The target is a PqqD family peptide modification chaperone from Cyanophyceae, possibly a single domain of it. The site combines a helical face, which mixes hydrophobic and charged side chains, with an adjoining strand edge.

Target sequence: MSVLKAAPAITVDSTVVCIGNQVSSSLEDGAVLLDLDSGVYYGLNSIGFYIWTLMKSPIRIGHLLSCLLEDYEVDPQVCEQEVLDLARSLASEGLIQVVTEACP

The binder was a 121-residue nanobody that started as: QVQLQESGGGLVQPGGSLRLSCAASGRTSSIKGMSWFRQAPGKEREFVATAGRSFGLTFYADSVQGRFTVSRDNAKNTVYLQMNSLKPEDTAVYYCAISERPGTKGNPDYWGQGTQVTVSS

This is the structural model for those sequences.
Amino acid sequence: MSVLKAAPAITVDSTVVCIGNQVSSSLEDGAVLLDLDSGVYYGLNSIGFYIWTLMKSPIRIGHLLSCLLEDYEVDPQVCEQEVLDLARSLASEGLIQVVTEACP
Amino acid sequence: QVQLQESGGGLVQPGGSLRLSCAASGRTSSIKGMSWFRQAPGKEREFVATAGRSFGLTFYADSVQGRFTVSRDNAKNTVYLQMNSLKPEDTAVYYCAISERPGTKGNPDYWGQGTQVTVSS
């Protein structure tokens, strides 16, 4: 039996990766994910799905932000906050995790 | 504090549609998730759908996937639930709920008073 402990806060220095089993289906302007373990359906717009695909391999949030800023015309400050919000939401749903042994 | 105002409930026949709205007012700057739950008579309150703040993030219960669409207008702090192909088992009081934490479909911080949706012949 493990003691419940607080998960580390997700920051730009965190490395994250998708976990579990999901099936995705592309839509006109985004994607639908089905998490096979929980049976819950998730929707994401095109940029959100792009972020999800980047998280298929371990990725530092800061690197993810650099990819977005190269590929999309977005305000960097807004992009950082929105990416952090998305990552924290996905982690709380059990769809991604922080990799604690990833060192640069 | 945050106040929630639901609207749009009513009586509809099977196969019909309704659109629910819920506007949040007060201290709205920290709103992360805006959600819908429902409770049928004699049953536990159950999750229906959540609209996350960013990147079009949405969550749906299996029982409503493909029939219901949740959306939000961040400028108006309003969440909507478009309910199509309604069935008698969708009859319930629908509650608007908000969370100040990301992705928390089961742990809202504030609840509305509810609006009745009745699907009956």

Numbering runs sequentially along each chain, not by an antibody scheme. All structures and changes in binding here were computed, not measured.

At the start, the binder's CDR2 lay along target residues Y41 to N45, making backbone hydrogen bonds, and its F55 sat among target I47, G48, I51, E82, V83 and L86. CDR3 reached target R88, S89 and E93, while K32 in CDR1 formed a salt bridge with target D85.

The first trial made G52L and T104R, and the variant was predicted to bind much more strongly than the starting design. In CDR2, G52 had no steady contact, whereas leucine packed against target L86 and S89. In CDR3, T104 only grazed target S92 and E93, whereas the long, positive arginine formed a salt bridge with E93. Either could have helped, and both were carried forward in the running best.

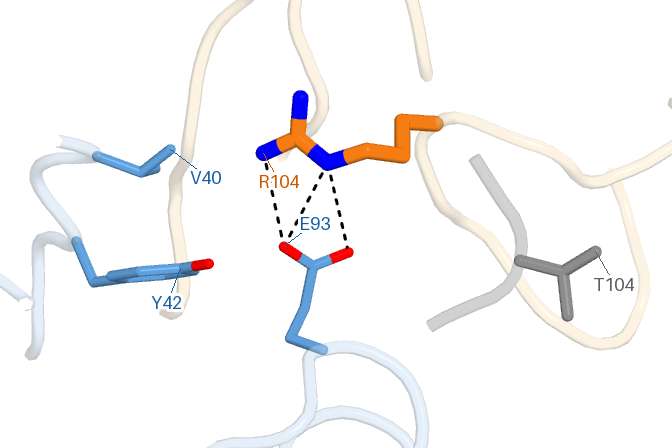
T104R near target V40, Y42 and E93, with the old binder laid onto the new pose (old side chain gray, new one orange, target residues blue). In every panel, a dashed line is a polar contact in that particular model; only those that persist from model to model count as bonds in the text.

In trial 2, K32R, F59I and R101Q were expected to raise affinity. R32 kept the salt bridge with target D85, and lysine's close approach to the like-charged target R88 disappeared. I59 packed on target Y42 and E93 as phenylalanine had, and position 101 stayed out of steady contact. Binder R53 also gained salt bridges to target E82 and D85, so the benefit may have been partly indirect. This became the running best.

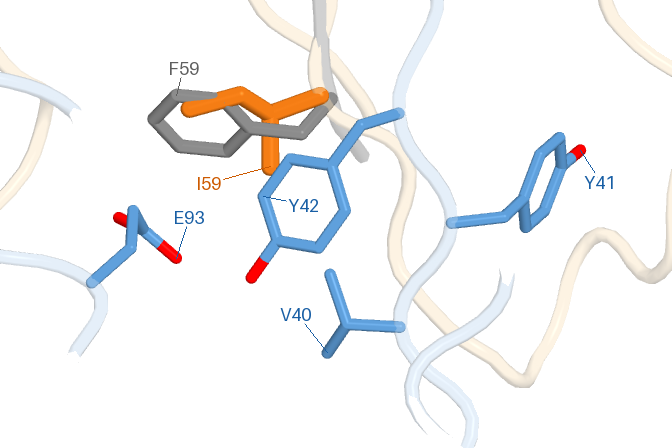
F59I beside target V40, Y41, Y42 and E93.

Trial 3 combined G56I, I59V and G103I, which greatly weakened the predicted association. No reliable pose emerged to show new contacts. Binder G56 had lain close to target G43, L44 and N45, and the backbone of G103 had bonded to target S89. Branched side chains may have crowded these spots.

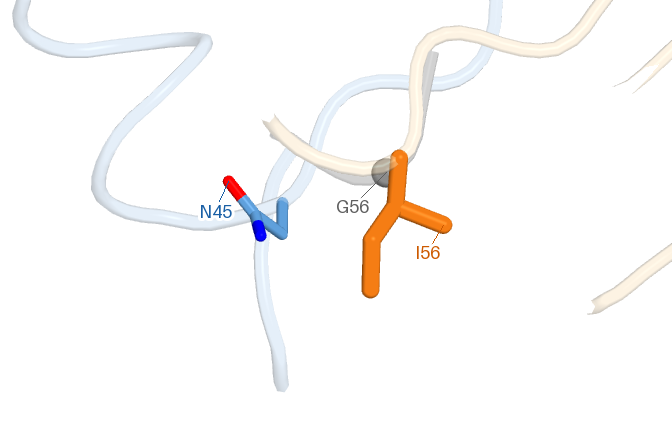
G56I next to target N45.

With F55L and T58L in trial 4, modelled binding fell far below the running best, and the complex could not be placed with confidence. Leucine would fill less of the hydrophobic pocket than F55, and it lacks the hydroxyl with which T58 could bond to the backbone of target G43.

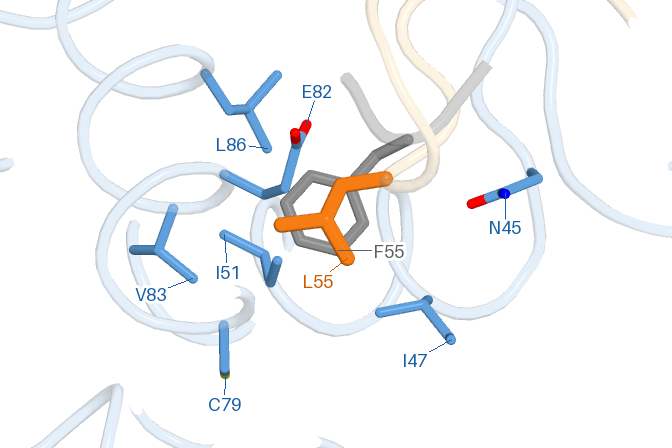
F55L among target N45, I47, I51, E82, V83 and L86.

Trial 5 tried L52T, F55Y, L57S and I59F, and the binder was predicted to be much looser. The pose was uncertain. Plausibly, tyrosine's hydroxyl suited the nonpolar pocket poorly, or serine could not replace the packing of L57 against target Y42, L44 and L86.

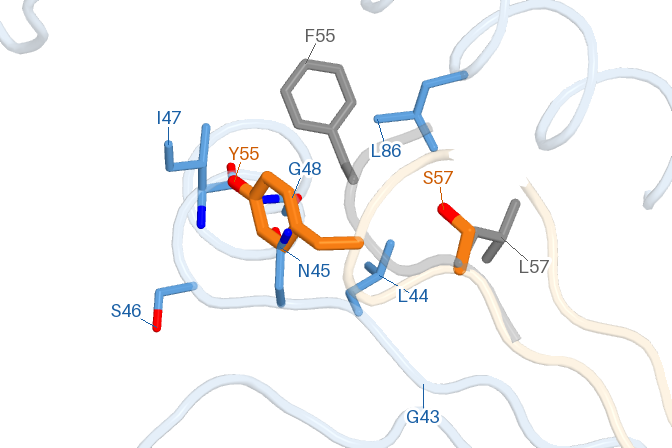
F55Y and L57S laid onto the earlier pose, near target L44, N45, I47 and L86.

The trial 6 variant, T58A with I59S, was computed to bind far less strongly. A58 kept the backbone pairing with target G43 but lost threonine's additional hydrogen bond to it. S59 still touched target Y42 but no longer E93. The smaller side chains apparently left the strand edge less well held.

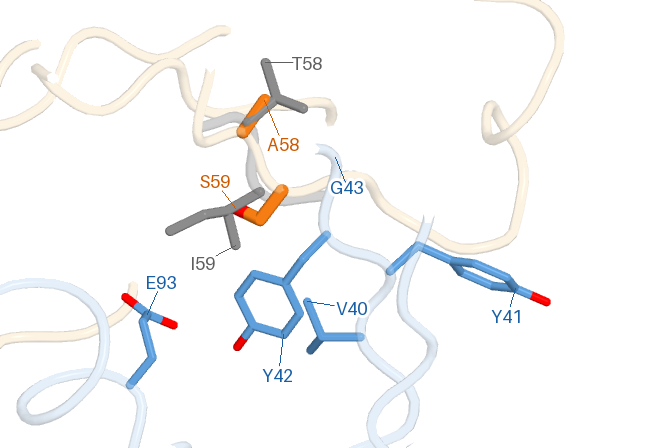
I59S and T58A beside target Y42, G43 and E93.

L52F, R53Y and L57N in trial 7 were expected to lower affinity sharply. F52 packed on target S89, which leucine by then only brushed, but Y53 lost arginine's salt bridges to target E82 and D85. N57 gave up target Y42 and put a polar amide against L44 and L86. The lost charge and the polarity were both plausible costs.

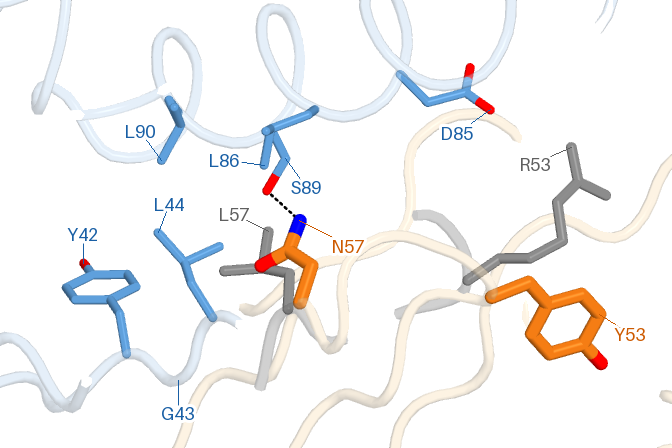
L57N and R53Y near target Y42, L44, D85 and L86.

In trial 8, F55P, G56T and L57D severely weakened the modelled association, leaving no dependable pose. Proline has neither the aromatic ring nor the backbone NH of F55, whose backbone had bonded to target N45. Aspartate would also bring a charge against the target's leucines.

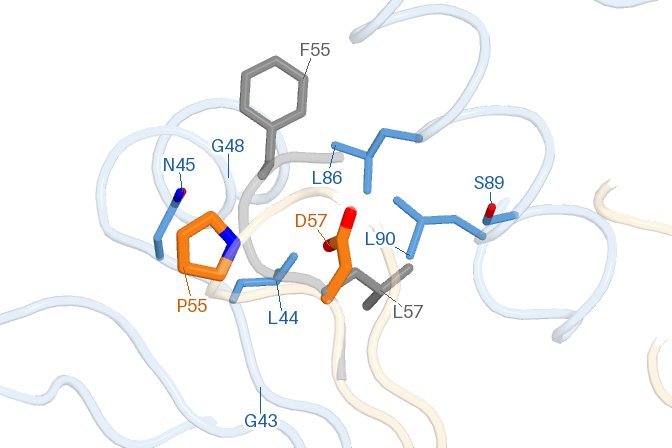
F55P and L57D laid onto the earlier pose, near target L44, N45, L86 and L90.

Trial 9 made L52G, I59F and K105A, and predicted binding fell well short of the running best. G52 lost a marginal contact with target S89, A105 lost lysine's packing and hydrogen bond with target S92, and F59 kept isoleucine's partners. Binder R53 and S54 also lost bonds to target E82, perhaps because CDR2 shifted.

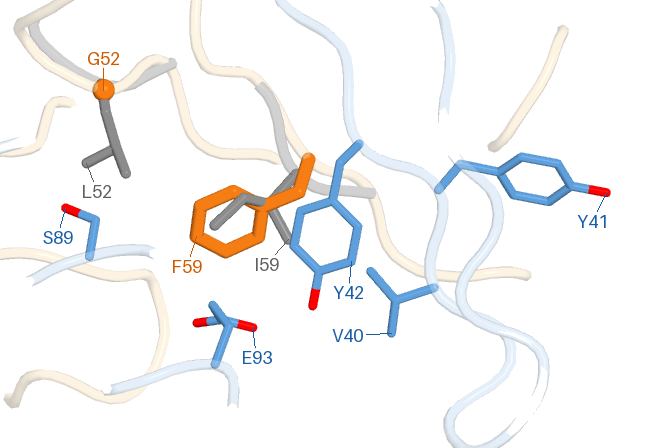
I59F and L52G near target Y42, S89 and E93.

Trial 10 brought R32K, S54G, K105A and G106E, giving a binder predicted to be tighter. K32 barely reached target D85, G54 lost serine's hydrogen bonds to target E82, and neither A105 nor E106 made steady contact. Those changes do not explain the gain. However, binder F55 gained a backbone hydrogen bond to target E82 and L57 regained packing on target L90, so glycine may have let CDR2 settle differently. All four were carried into the new running best.

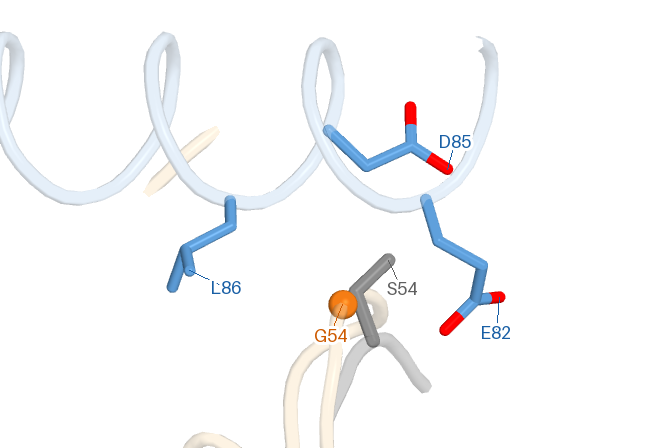
S54G beside target E82, D85 and L86.

With L52I, G56Q and I59F, the trial 11 variant was predicted to bind far more weakly. No trustworthy pose was found. As in trial 3, a side chain at binder position 56 may have disturbed the loop beside target N45, though it was not tested alone.

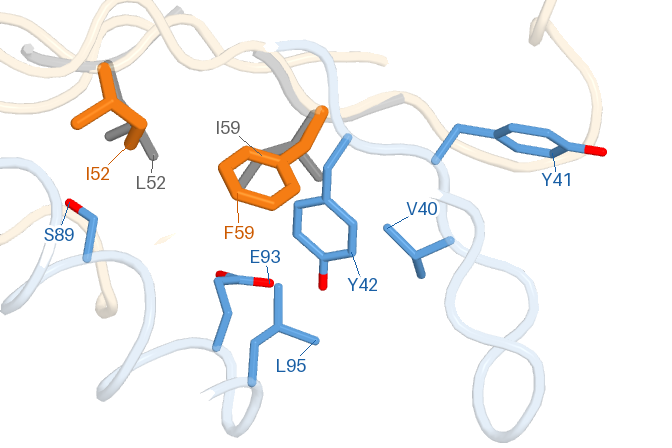
I59F and L52I laid onto the earlier pose, near target Y42, S89 and E93.

In trial 12, F55Q, L57Y and I59V were expected to cut affinity substantially. The binder's placement was unresolved. Glutamine would put a polar group in the F55 pocket, and tyrosine might not fit where L57 had met target L44, L86 and L90.

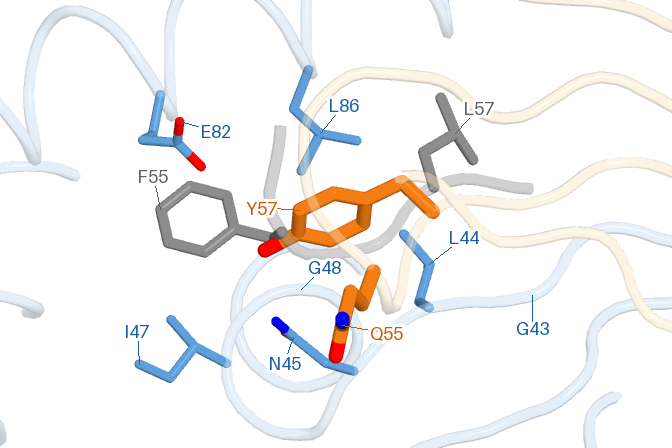
F55Q and L57Y laid onto the earlier pose, near target L44, I47, E82 and L86.

Trial 13 used G56L, I59F and G103Q, which markedly weakened the computed association and gave no convincing pose. Phenylalanine at 59 had been accommodated in earlier designs, so I would suspect the loss of the glycines next to target N45 and S89.

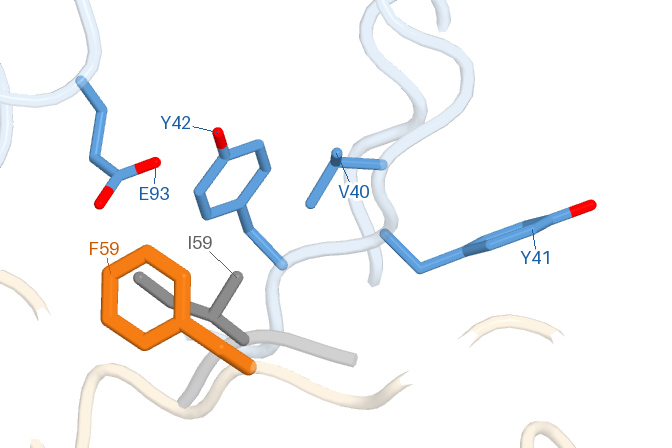
I59F beside target V40, Y41, Y42 and E93.

For R53Q, F55L, L57N and I59F in trial 14, modelled binding was far poorer than the running best. With no reliable pose, the cause is a guess. The set removed the positive charge near target D85, shrank the pocket residue and made position 57 polar.

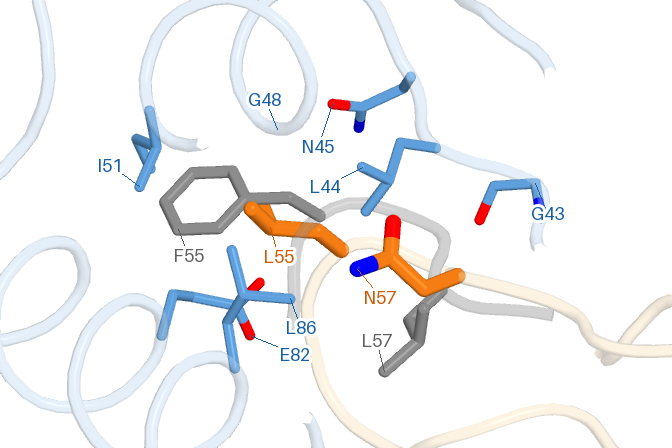
F55L and L57N laid onto the earlier pose, near target L44, I51, E82 and L86.

G54K, F55Q, I59V and P102Y in trial 15 gave a binder predicted to be much looser. Q55 only grazed target E82, losing the pocket and the bonds to target N45. K54 found no steady partner, and V59 lost target E93. Y102 bonded to target D85 but gave up proline's contacts with S92. The vacated pocket was probably a major cost.

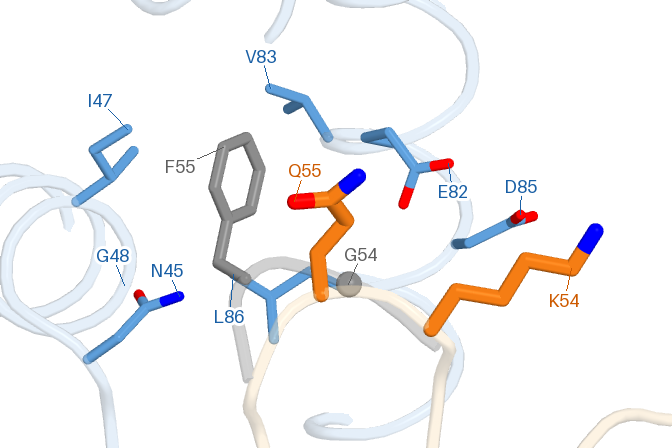
F55Q and G54K near target N45, I47, E82 and L86.

The trial 16 variant, with L52D, R53Y, T58A and P102L, was computed to bind much less strongly. Its pose was uncertain. It added a negative charge and removed a positive one near an acidic target helix, dropped the T58 hydroxyl, and replaced the proline resting on target R88, S89 and S92.

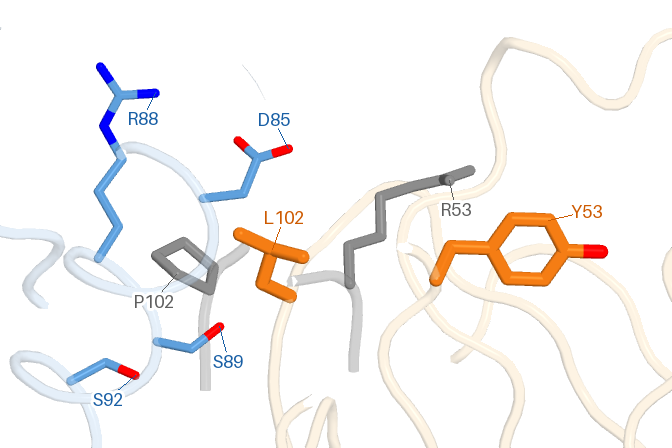
P102L and R53Y near target D85, R88, S89 and S92.

In trial 17, R53Y, F55Y and G56K were expected to reduce affinity greatly. No pose could be trusted, but added bulk at binder positions 55 and 56 may have kept the loop from seating against target N45 and the pocket.

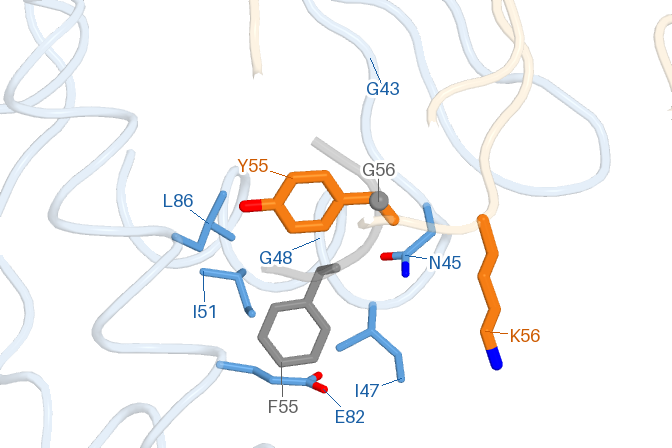
F55Y and G56K near target N45, I47, I51 and L86.

Trial 18 made R53S, F55Y, G56I and G103S, and the predicted association was much weaker. Y55 left the pocket and barely met target N45, while I56 took over the backbone pairing with N45 and packed on target L86. S53 bonded to target D85, L86 and S89, but S103 lost glycine's bond to S89. The loop seemed to have slipped, and its new contacts did not compensate.

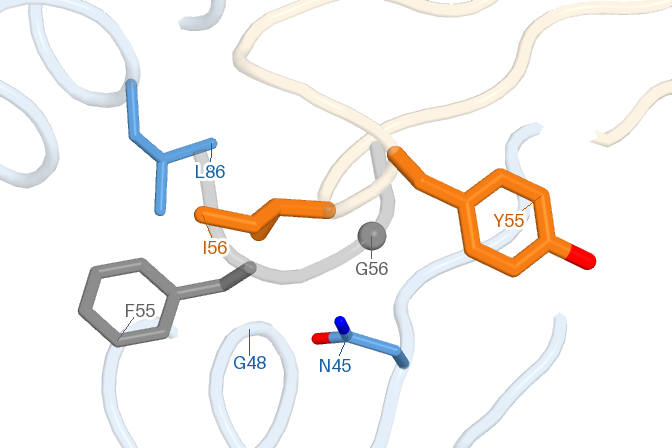
F55Y and G56I near target N45, G48 and L86, with the old binder laid onto the new pose.

With K32R, L52F and L57V in trial 19, predicted binding dropped far below the running best, without a dependable pose. R32 had been tolerated before. Bulk at 52 near target S89, or a valine too short to span target L44, L86 and L90, seemed likelier causes.

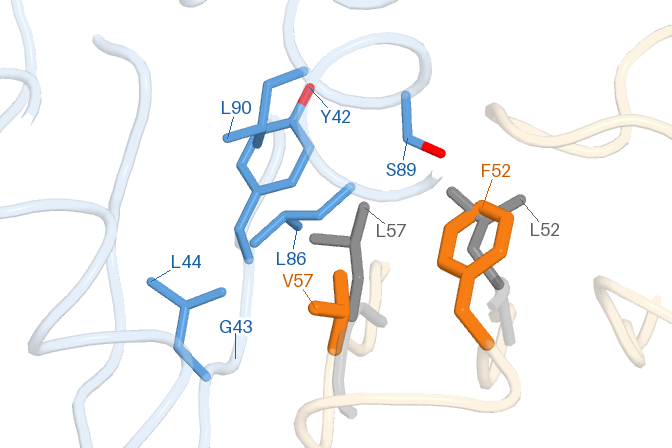
L57V and L52F near target L44, L86, S89 and L90.

The best design overall came from trial 10. It carried G52L, S54G, F59I, R101Q, T104R, K105A and G106E, had a confidently modelled interface, and was predicted to bind far better than the start.

Its sequence: QVQLQESGGGLVQPGGSLRLSCAASGRTSSIKGMSWFRQAPGKEREFVATALRGFGLTIYADSVQGRFTVSRDNAKNTVYLQMNSLKPEDTAVYYCAISEQPGRAENPDYWGQGTQVTVSS

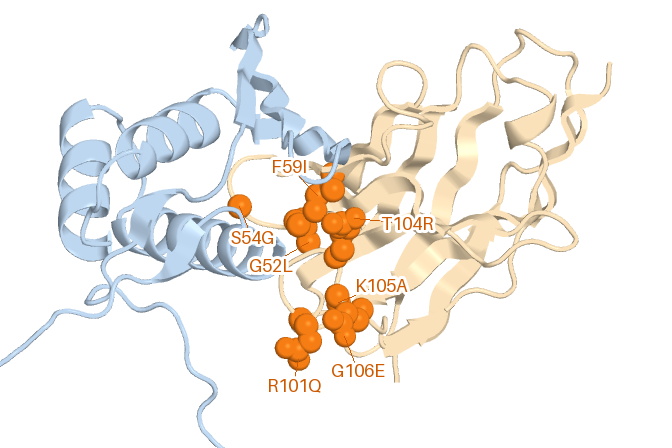
The final complex, with the target pale blue, the binder pale orange and side chains that differ from the start as orange spheres.

For this target, the predictions favor an interface carried by CDR2. That means phenylalanine at binder position 55 in the pocket around target I47, I51, V83 and L86, glycine at 56, and leucine at 57 against target L44, L86 and L90. Along the strand edge, they favor T58 and Y60 pairing with target G43 and Y41, and a hydrophobic residue such as isoleucine at 59 on target Y42. Around this core, they favor leucine at 52, a small residue at 54, arginines at 53 and 104 facing target D85 and E93, and P102 and G103 against the helix bearing target S89.

The things to avoid appear to be polar or smaller residues at 55 and 57, side chains at 56 and 103, and loss of the T58 hydroxyl. Every trial changed several residues together, so these preferences remain inferences.